The starting design is a 73-residue helical minibinder directed at HybE, a [NiFe]-hydrogenase assembly chaperone from Comamonadaceae. All structures and binding outcomes described here are computed predictions, not measurements.

Target sequence: MRSTDSPVLSLRVKALAALYQHIASTRMQGIPLLNPAVQVEAVGFELVQADASDPEAPASGVGVLITPWFMNLVWLPLRRLDLAKQVGGKVPRYVGRECFEFIAAHEDDFGSYEACSLFSPVFEFENHQAAVATAQAVLDMLRQPASTAAQAALPQAPARRAFLFGRSSNVAAPGRGEAGRG

Starting binder sequence: SIRSRFFKFNRKNLKKLIKILEDFLDVIDDDEVRELLRKLRELEKSDVDEEEFKKQFQEIFDKISDVLQKIIQ

Folding the sequences together gives this model.
Amino acid sequence: MRSTDSPVLSLRVKALAALYQHIASTRMQGIPLLNPAVQVEAVGFELVQADASDPEAPASGVGVLITPWFMNLVWLPLRRLDLAKQVGGKVPRYVGRECFEFIAAHEDDFGSYEACSLFSPVFEFENHQAAVATAQAVLDMLRQPASTAAQAALPQAPARRAFLFGRSSNVAAPGRGEAGRG
Amino acid sequence: SIRSRFFKFNRKNLKKLIKILEDFLDVIDDDEVRELLRKLRELEKSDVDEEEFKKQFQEIFDKISDVLQKIIQ
């Protein structure tokens, strides 16, 4: 997977973060759900591997969006789509080897996307860096090739022997604490 | 399962969440949030063991996420 090869994804991710920065400063101003230690940041967005069984599916990325009031997985089409009629609809999606129920969302000035809550509200994070570290740790866990069985069950990397994003985090050999986890 | 790995469903966090929902209800009066707050308060007073406490807290937290999503979106 070559997430860094998609400047289109990068632009969509920046637009998503800008949308939620605007929401944070407008619609969410004064709402007592906000954790002031946490800021808007998009973390670890990567292209979704194309599904050969559904060639009509819009090219998309997936990552984590952090805001002062939620941390969500976001399924993000590369094109601006108008699927406003589908808002609230539930869509099952694989992120790595795990299936999540995503909920369709739409903003007029941005387009359609899907979100799956990881944390709402986000009161446990003492600072922004802790929120970012958690978001990245969640993504690393979901994208981890556990003993090759996960890679075989999810043929998202047709050349899984090819070089991986985050090489050290994807190696099955014992890393800094992976072998010590329960 | 992800929440159980990265979120601590303990009594300290239960108390924090109760306070957050109390403050929320002072600004936005919502019957579903009020009912979830009632359930959190009942769990806080309960003498269930740690595994049952985590299970119930997580179930309530999941519902809070759904309700807040509807209200804010």
């Amino acid at each position: 997977m070559r997430s860094t090869d998609s400047p289109v994804l990068s632009l969509r991710v920046k637009a998503l973060a800008a949308l939620y920065q605007h929401i944070a400063s407008t619609r969410m101003q004064g709402i007592p759900l906000l954790n002031p230690a946490v800021q808007v940041e998009a973390v670890g967005f990567e292209l979704v591997q194309a599904d050969a069984s559904d060639p009509e599916a819009p090219a998309s990325g997936v990552g984590v969006l952090i805001t002062p009031w939620f941390m969500n997985l976001v399924w993000l089409p590369l094109r601006r789509l108008d699927l406003a009629k589908q808002v609230g609809g539930k869509v099952p999606r694989y992120v790595g080897r795990e299936c999540f129920e995503f909920i369709a969302a739409h903003e007029d000035d941005f387009g359609s996307y899907e979100a799956c809550s990881l944390f709402s509200p986000v009161f446990e994070f003492e600072n922004h860096q802790a929120a970012v570290a958690t978001a990245q740790a969640v993504l690393d866990m979901l994208r981890q090739p556990a003993s090759t069985a996960a890679q075989a069950a999810l043929p998202q990397a047709p050349a899984r022997r090819a070089f991986l994003f985050g090489r050290s985090s994807n190696v099955a050999a014992p890393g800094r604490g992976e072998a010590g986890r329960g | 399962s992800i929440r159980s790995r990265f979120f601590k469903f303990n009594r300290k966090n239960l108390k924090k969440l109760i306070k957050i929902l109390e403050d929320f209800l002072d600004v936005i009066d919502d019957d579903e949030v009020r009912e979830l707050l009632r359930k959190l308060r009942e769990l806080e007073k309960s003498d269930v063991d740690e595994e049952e406490f985590k299970k119930q807290f997580q179930e309530i937290f999941d519902k809070i996420s759904d309700v807040l999503q509807k209200i804010i979106q």

The binder lies across the target's F119, S120, P121 and F123. On its first helix, I2 and F6 fill a hydrophobic patch that includes target L118, V138 and M141, while R3 hydrogen bonds to target S117 and L118. Its second helix runs from target F123 to the loop holding I31, P32 and L33. Its fourth helix brings F61 and S65 to target S120, L68 to target L33, and I72 to target M28 and W69.

Each mutant is compared with the parent sequence, meaning the best design up to that point. All replacements are in the binder.

## Mutant 1: I2E and L68E

What happens when I2E and L68E put glutamates into the first and fourth helices?

Result: The modelled interaction gets much weaker. In the parent sequence, I2 nestles among target F100, L118, V138, M141 and L142, and L68 rests against target L33. The mutant cannot be placed reliably, so its contacts are unknown. Burying a charge among hydrocarbons is costly, which is the likely explanation, although the loss cannot be assigned to either replacement alone. Both are dropped.

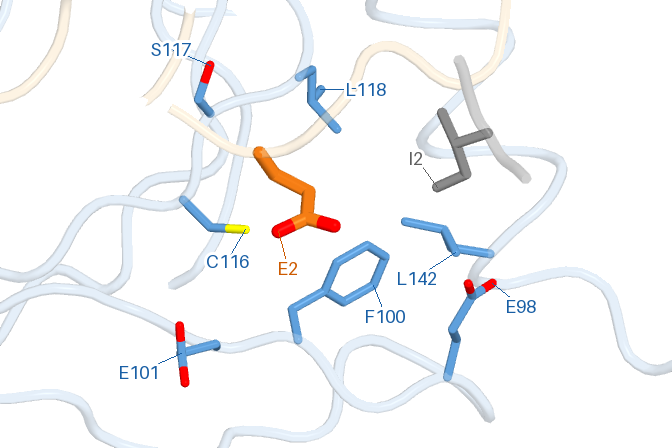
I2E, with the mutant laid onto the earlier pose near target F100, L118 and L142, showing the old side chain in gray, the new one in orange and target residues in blue. Throughout, dashed lines are the polar contacts of just the one model drawn; some don't hold up in repeat predictions, and the text doesn't count them.

## Mutant 2: F61Y

What does F61Y, which adds a hydroxyl to a ring on the fourth helix, do?

Result: It strengthens the modelled interaction. Phenylalanine lies against target S120 and P121. Tyrosine keeps that contact, reaches target F123 and hydrogen bonds to the backbone of S120 and P121. Binder S65 and L68 also gain contact with this loop, although binder N13 loses its hydrogen bond to target E124. A ring with a polar tip seems well suited to a loop offering both nonpolar surface and exposed backbone. F61Y joins the parent sequence.

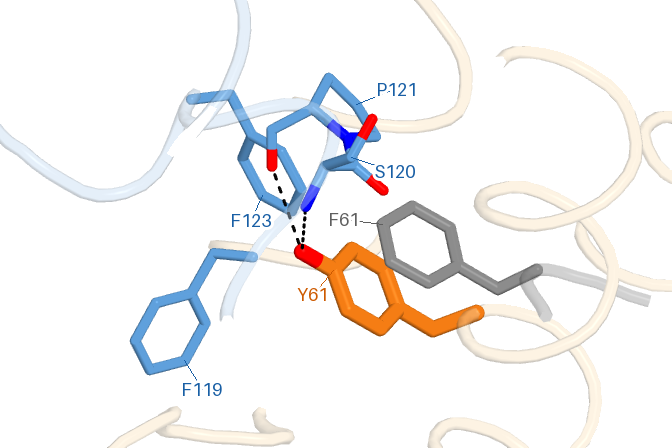
F61Y beside target F119, S120, P121 and F123.

## Mutant 3: Q69L

How does the binder fare with Q69L, a hydrophobic replacement on the fourth helix?

Result: The modelled interaction is weaker. The glutamine hydrogen bonds to target S117 in the parent sequence. Leucine instead meets target I103, and the binder shifts. New contacts elsewhere, including the return of the bond from binder N13 to target E124, do not compensate. A purely nonpolar side chain may be a poor neighbour for the serine. Q69 stays.

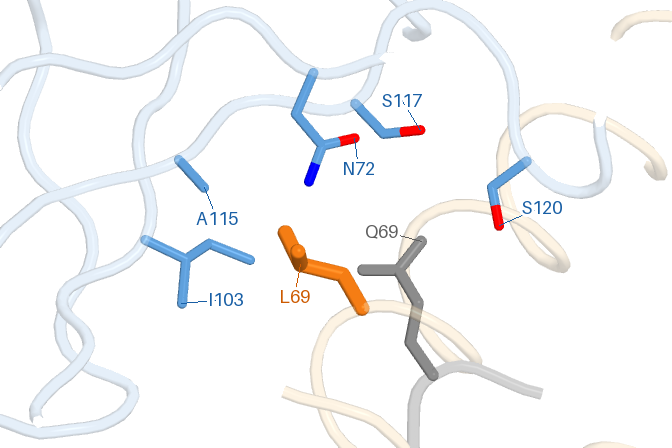
Q69L with target I103, A115, S117 and S120.

## Mutant 4: D23E and I28V

What follows from lengthening a side chain on the second helix with D23E and shortening one in the next loop with I28V?

Result: Together they weaken the modelled interaction. D23 sits against target P32, which glutamate only grazes. I28 just brushes target I31, and valine makes no lasting contact with the target. Both replacements appear to loosen this edge of the interface, but their effects cannot be separated. Neither is kept.

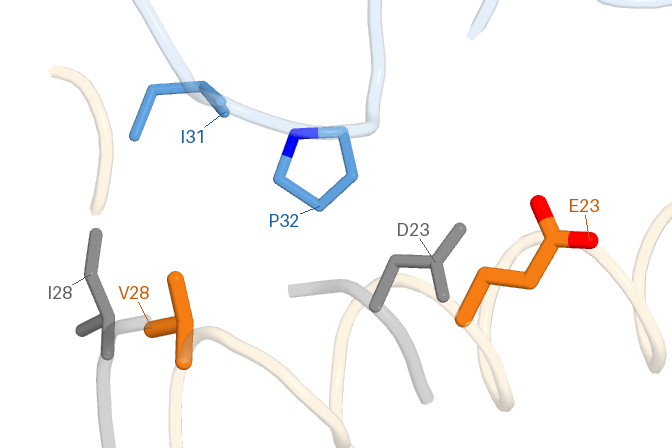
D23E and I28V near target I31 and P32.

## Mutant 5: Y61R

What is the effect of Y61R, which trades the tyrosine for a long, positive side chain?

Result: The modelled interaction becomes weaker. Arginine still hydrogen bonds to the backbone of target P121 and adds a salt bridge to target E124. However, it gives up the bond to target S120 and the ring's fit against S120, P121 and F123. The binder moves, and its first helix rearranges its contacts. An exposed salt bridge apparently does not repay the loss of a well-seated ring, so Y61 remains.

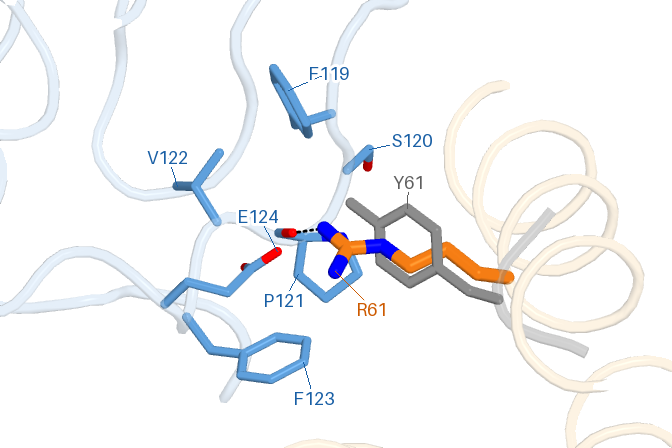
Y61R alongside target S120, P121, F123 and E124.

## Mutant 6: R3G

What happens when R3G removes a side chain from the first helix?

Result: A much weaker modelled interaction follows. R3 hydrogen bonds to target S117 and the backbone of target L118, and lies along target F119. Glycine scarcely reaches L118 or F119. Binder R5 leaves target M141 for a salt bridge with target E98, and binder Y61 loses some contact with target S120. The arginine looks like an anchor, and glycine's flexibility may also unsettle the helix. R3 is retained.

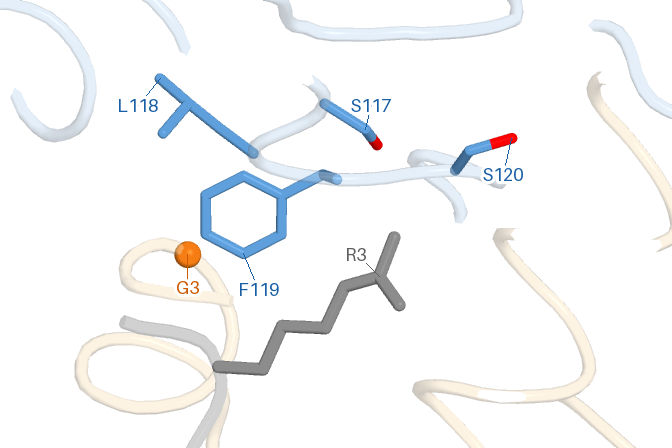
R3G next to target S117, L118 and F119.

## Mutant 7: R3L

How does R3L, with a hydrophobic side chain at the same position, compare with the parent sequence?

Result: The modelled interaction weakens, though less than with glycine. Leucine preserves the contact with target F119 but not the hydrogen bonds to target S117 and L118, and the binder shifts. The two mutants suggest that arginine does two jobs: its hydrocarbon stem covers the ring while its polar end holds the strand. Leucine can do only the first, and is set aside.

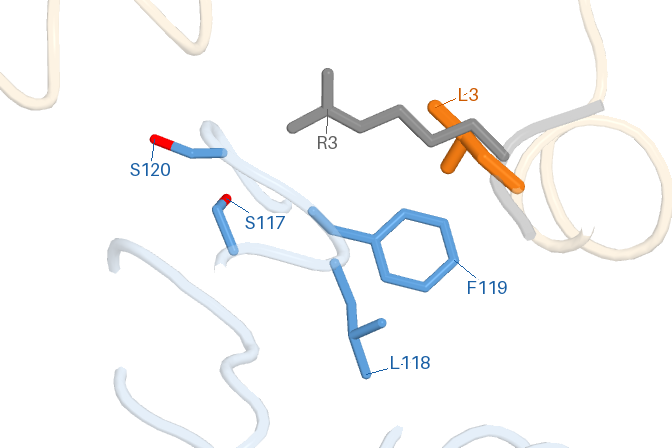
R3L next to target S117, L118 and F119.

## Mutant 8: I20T and Y61H

What comes of pairing I20T on the second helix with Y61H on the fourth?

Result: This pair makes the modelled interaction far weaker. I20 leans on target F123, whereas threonine only skims target P32 and L33. Histidine loses the tyrosine's backbone hydrogen bonds and makes just a glancing contact with target S120. As the binder moves, its F7 parts from target F123 and its L68 from target L33. Smaller, more polar residues probably leave the surface around F123 poorly covered, though each one's share is unknown. The parent sequence stands.

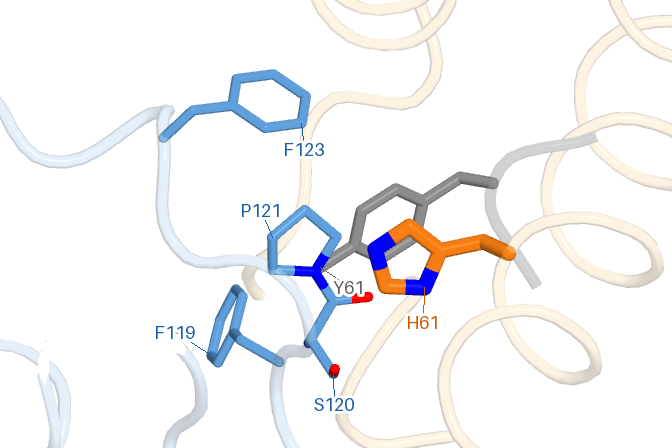
Y61H beside target F119, S120, P121 and F123.

## Mutant 9: F24I

What does F24I, exchanging a ring for a branched chain on the second helix, do?

Result: The modelled interaction gets weaker. Both side chains touch target L33, and in the shifted pose binder I20 touches it too, so the contacts do not explain the loss. The larger ring may help hold the binder in position. F24 is kept.

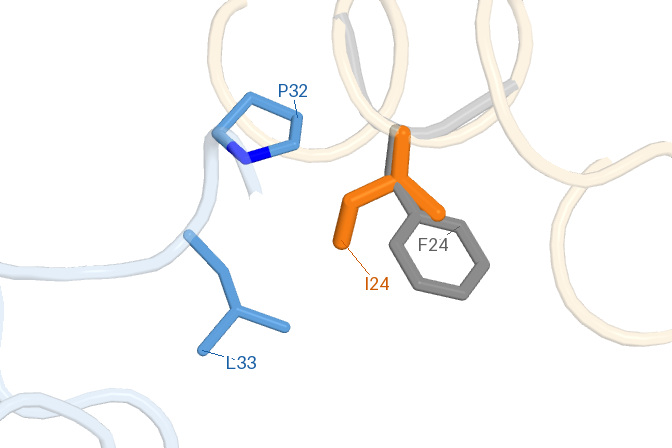
F24I near target P32 and L33, with the old binder laid onto the new pose.

## Mutant 10: Q69T

How does the binder respond to Q69T, a shorter polar residue on the fourth helix?

Result: The modelled interaction is about the same. Threonine loses the glutamine's hydrogen bond to target S117 and only brushes target S120, with a shift in pose. That bond therefore seems dispensable, and the trouble with Q69L more likely lies in leucine's greasy bulk than in the missing bond. The parent sequence keeps Q69.

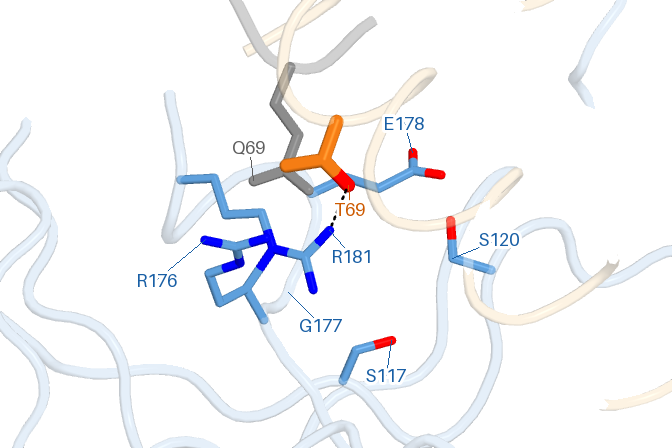
Q69T with target S117 and S120.

## Mutant 11: S65T

What is the effect of S65T, which adds a methyl group on the fourth helix?

Result: The modelled interaction gets stronger. Threonine keeps the serine's hydrogen bond to the backbone of target S120, though it lies less closely against that residue. Elsewhere, binder I2 reaches target F119 and binder N13 regains its bond to target E124. Binder R3 switches from the side chain of target S117 to its backbone, while binder Q69 lets go of S117 and binder Y61 of target F123. No single contact explains the gain, which may come from a subtle reseating of the interface. S65T is carried forward.

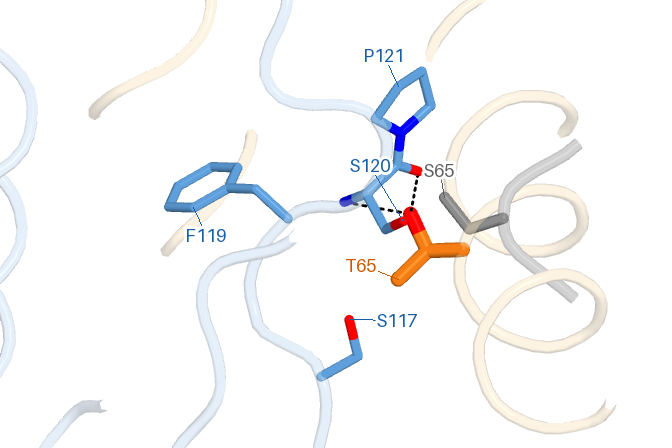
S65T among target S117, F119, S120 and P121.

## Mutant 12: D23S

What happens when D23S removes a negative charge from the second helix?

Result: The modelled interaction holds steady. Serine rests against target P32 just as aspartate does. Proline has no charge to pair with, so a short side chain seems to be enough here. D23 stays in the parent sequence.

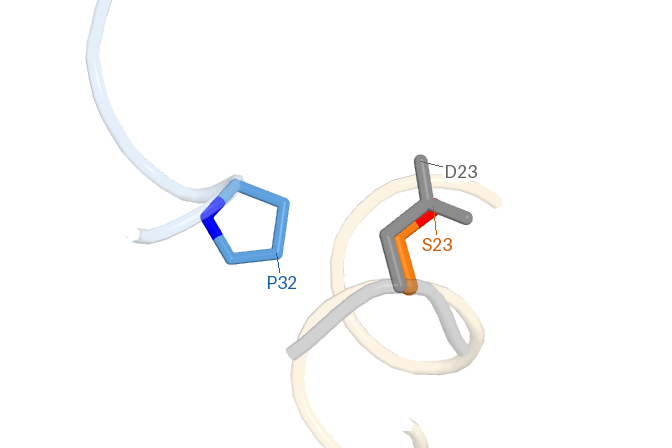
D23S beside target P32.

## Mutant 13: F6Y

What does a hydroxyl do on the first helix, in F6Y?

Result: It leaves the modelled interaction essentially unchanged. Like phenylalanine, tyrosine fits against target F119, T134, A137 and V138, although it loses target M141. Unlike Y61, it finds no hydrogen bond, which suggests that the ring is what matters in this pocket. F6 is retained.

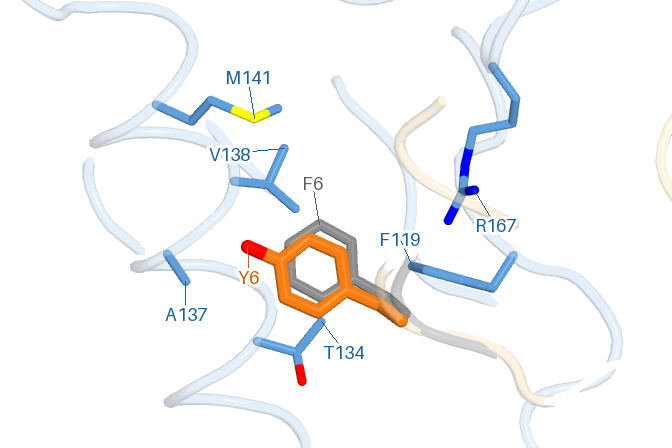
F6Y among target F119, T134, A137, V138 and M141.

## Mutant 14: F7M and I72L

How does the binder fare with F7M, just after the first helix, and I72L, at the end of the fourth?

Result: A stronger modelled interaction emerges. Methionine keeps the phenylalanine's contacts with target F119 and F123 but no longer touches target E124. Leucine meets target M28 and W69, as isoleucine does. These contacts offer no clear explanation. Flexible methionine may fit the rings better, or leucine may stabilize the helix, but neither replacement is tested alone. Both enter the parent sequence.

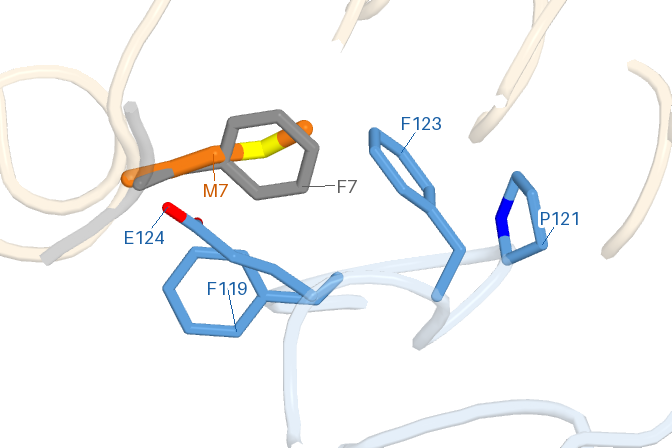
F7M with target F119, P121, F123 and E124.

## Mutant 15: K8R

What follows from K8R, which swaps one positive residue for another in the first loop?

Result: There is no appreciable change in the modelled interaction. K8 lies against target E124 and hydrogen bonds to it through the binder's backbone. Arginine does the same and adds a salt bridge, which may be worth little where water competes for both charges. K8 stays.

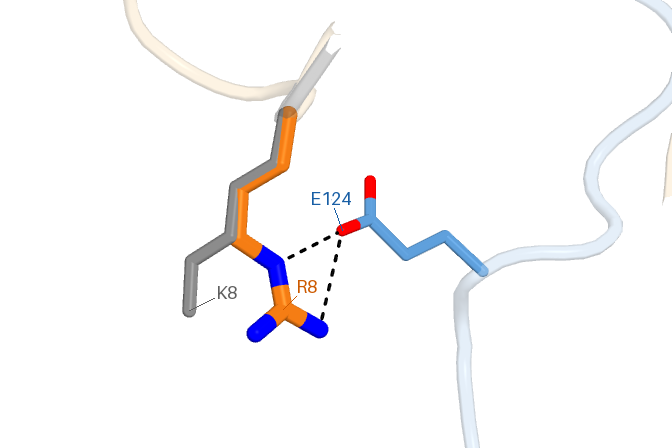
K8R beside target E124.

## What the target wants

The best design is mutant 14, which carries F7M, F61Y, S65T and I72L. Its interface is predicted with confidence, and its modelled interaction is much stronger than the starting design's.

Final binder sequence: SIRSRFMKFNRKNLKKLIKILEDFLDVIDDDEVRELLRKLRELEKSDVDEEEFKKQFQEIYDKITDVLQKILQ

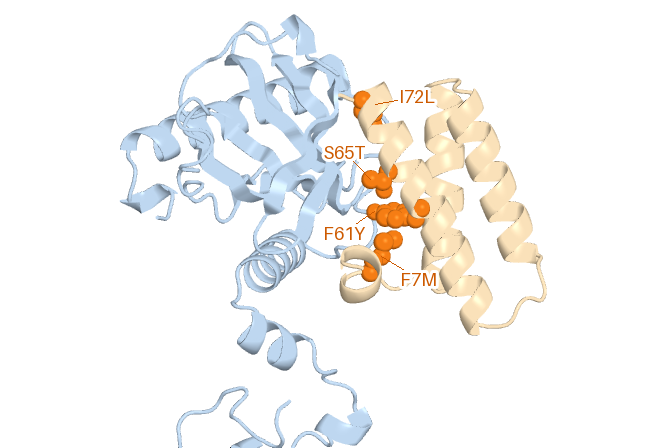
The final complex, with the target in pale blue, the binder in pale orange and the side chains that differ from the start as orange spheres.

The predictions favor a hydrophobic interface secured by hydrogen bonds to the target's backbone. The best-supported choices are arginine at binder position 3, covering target F119 while bonding to S117 and L118, tyrosine at 61, fitted to target S120 and P121, and threonine at 65, bonding to S120.

Around these, the favored binder has an aromatic ring at 6 for the pocket by target V138, and phenylalanine at 24 against target L33. It keeps hydrophobic residues at 2, 20 and 68, and pairs methionine at 7 with leucine at 72, although the evidence for these comes from double mutants. Position 8 accepts lysine or arginine, 23 a short polar residue, and 69 glutamine or threonine.

The predictions argue against putting charges into the hydrophobic patches, removing the polar end of R3, placing leucine at 69, or giving up the rings at 24 and 61. Neither added salt bridge to target E124 brings a predicted gain, so close fit and backbone hydrogen bonds look like the better route.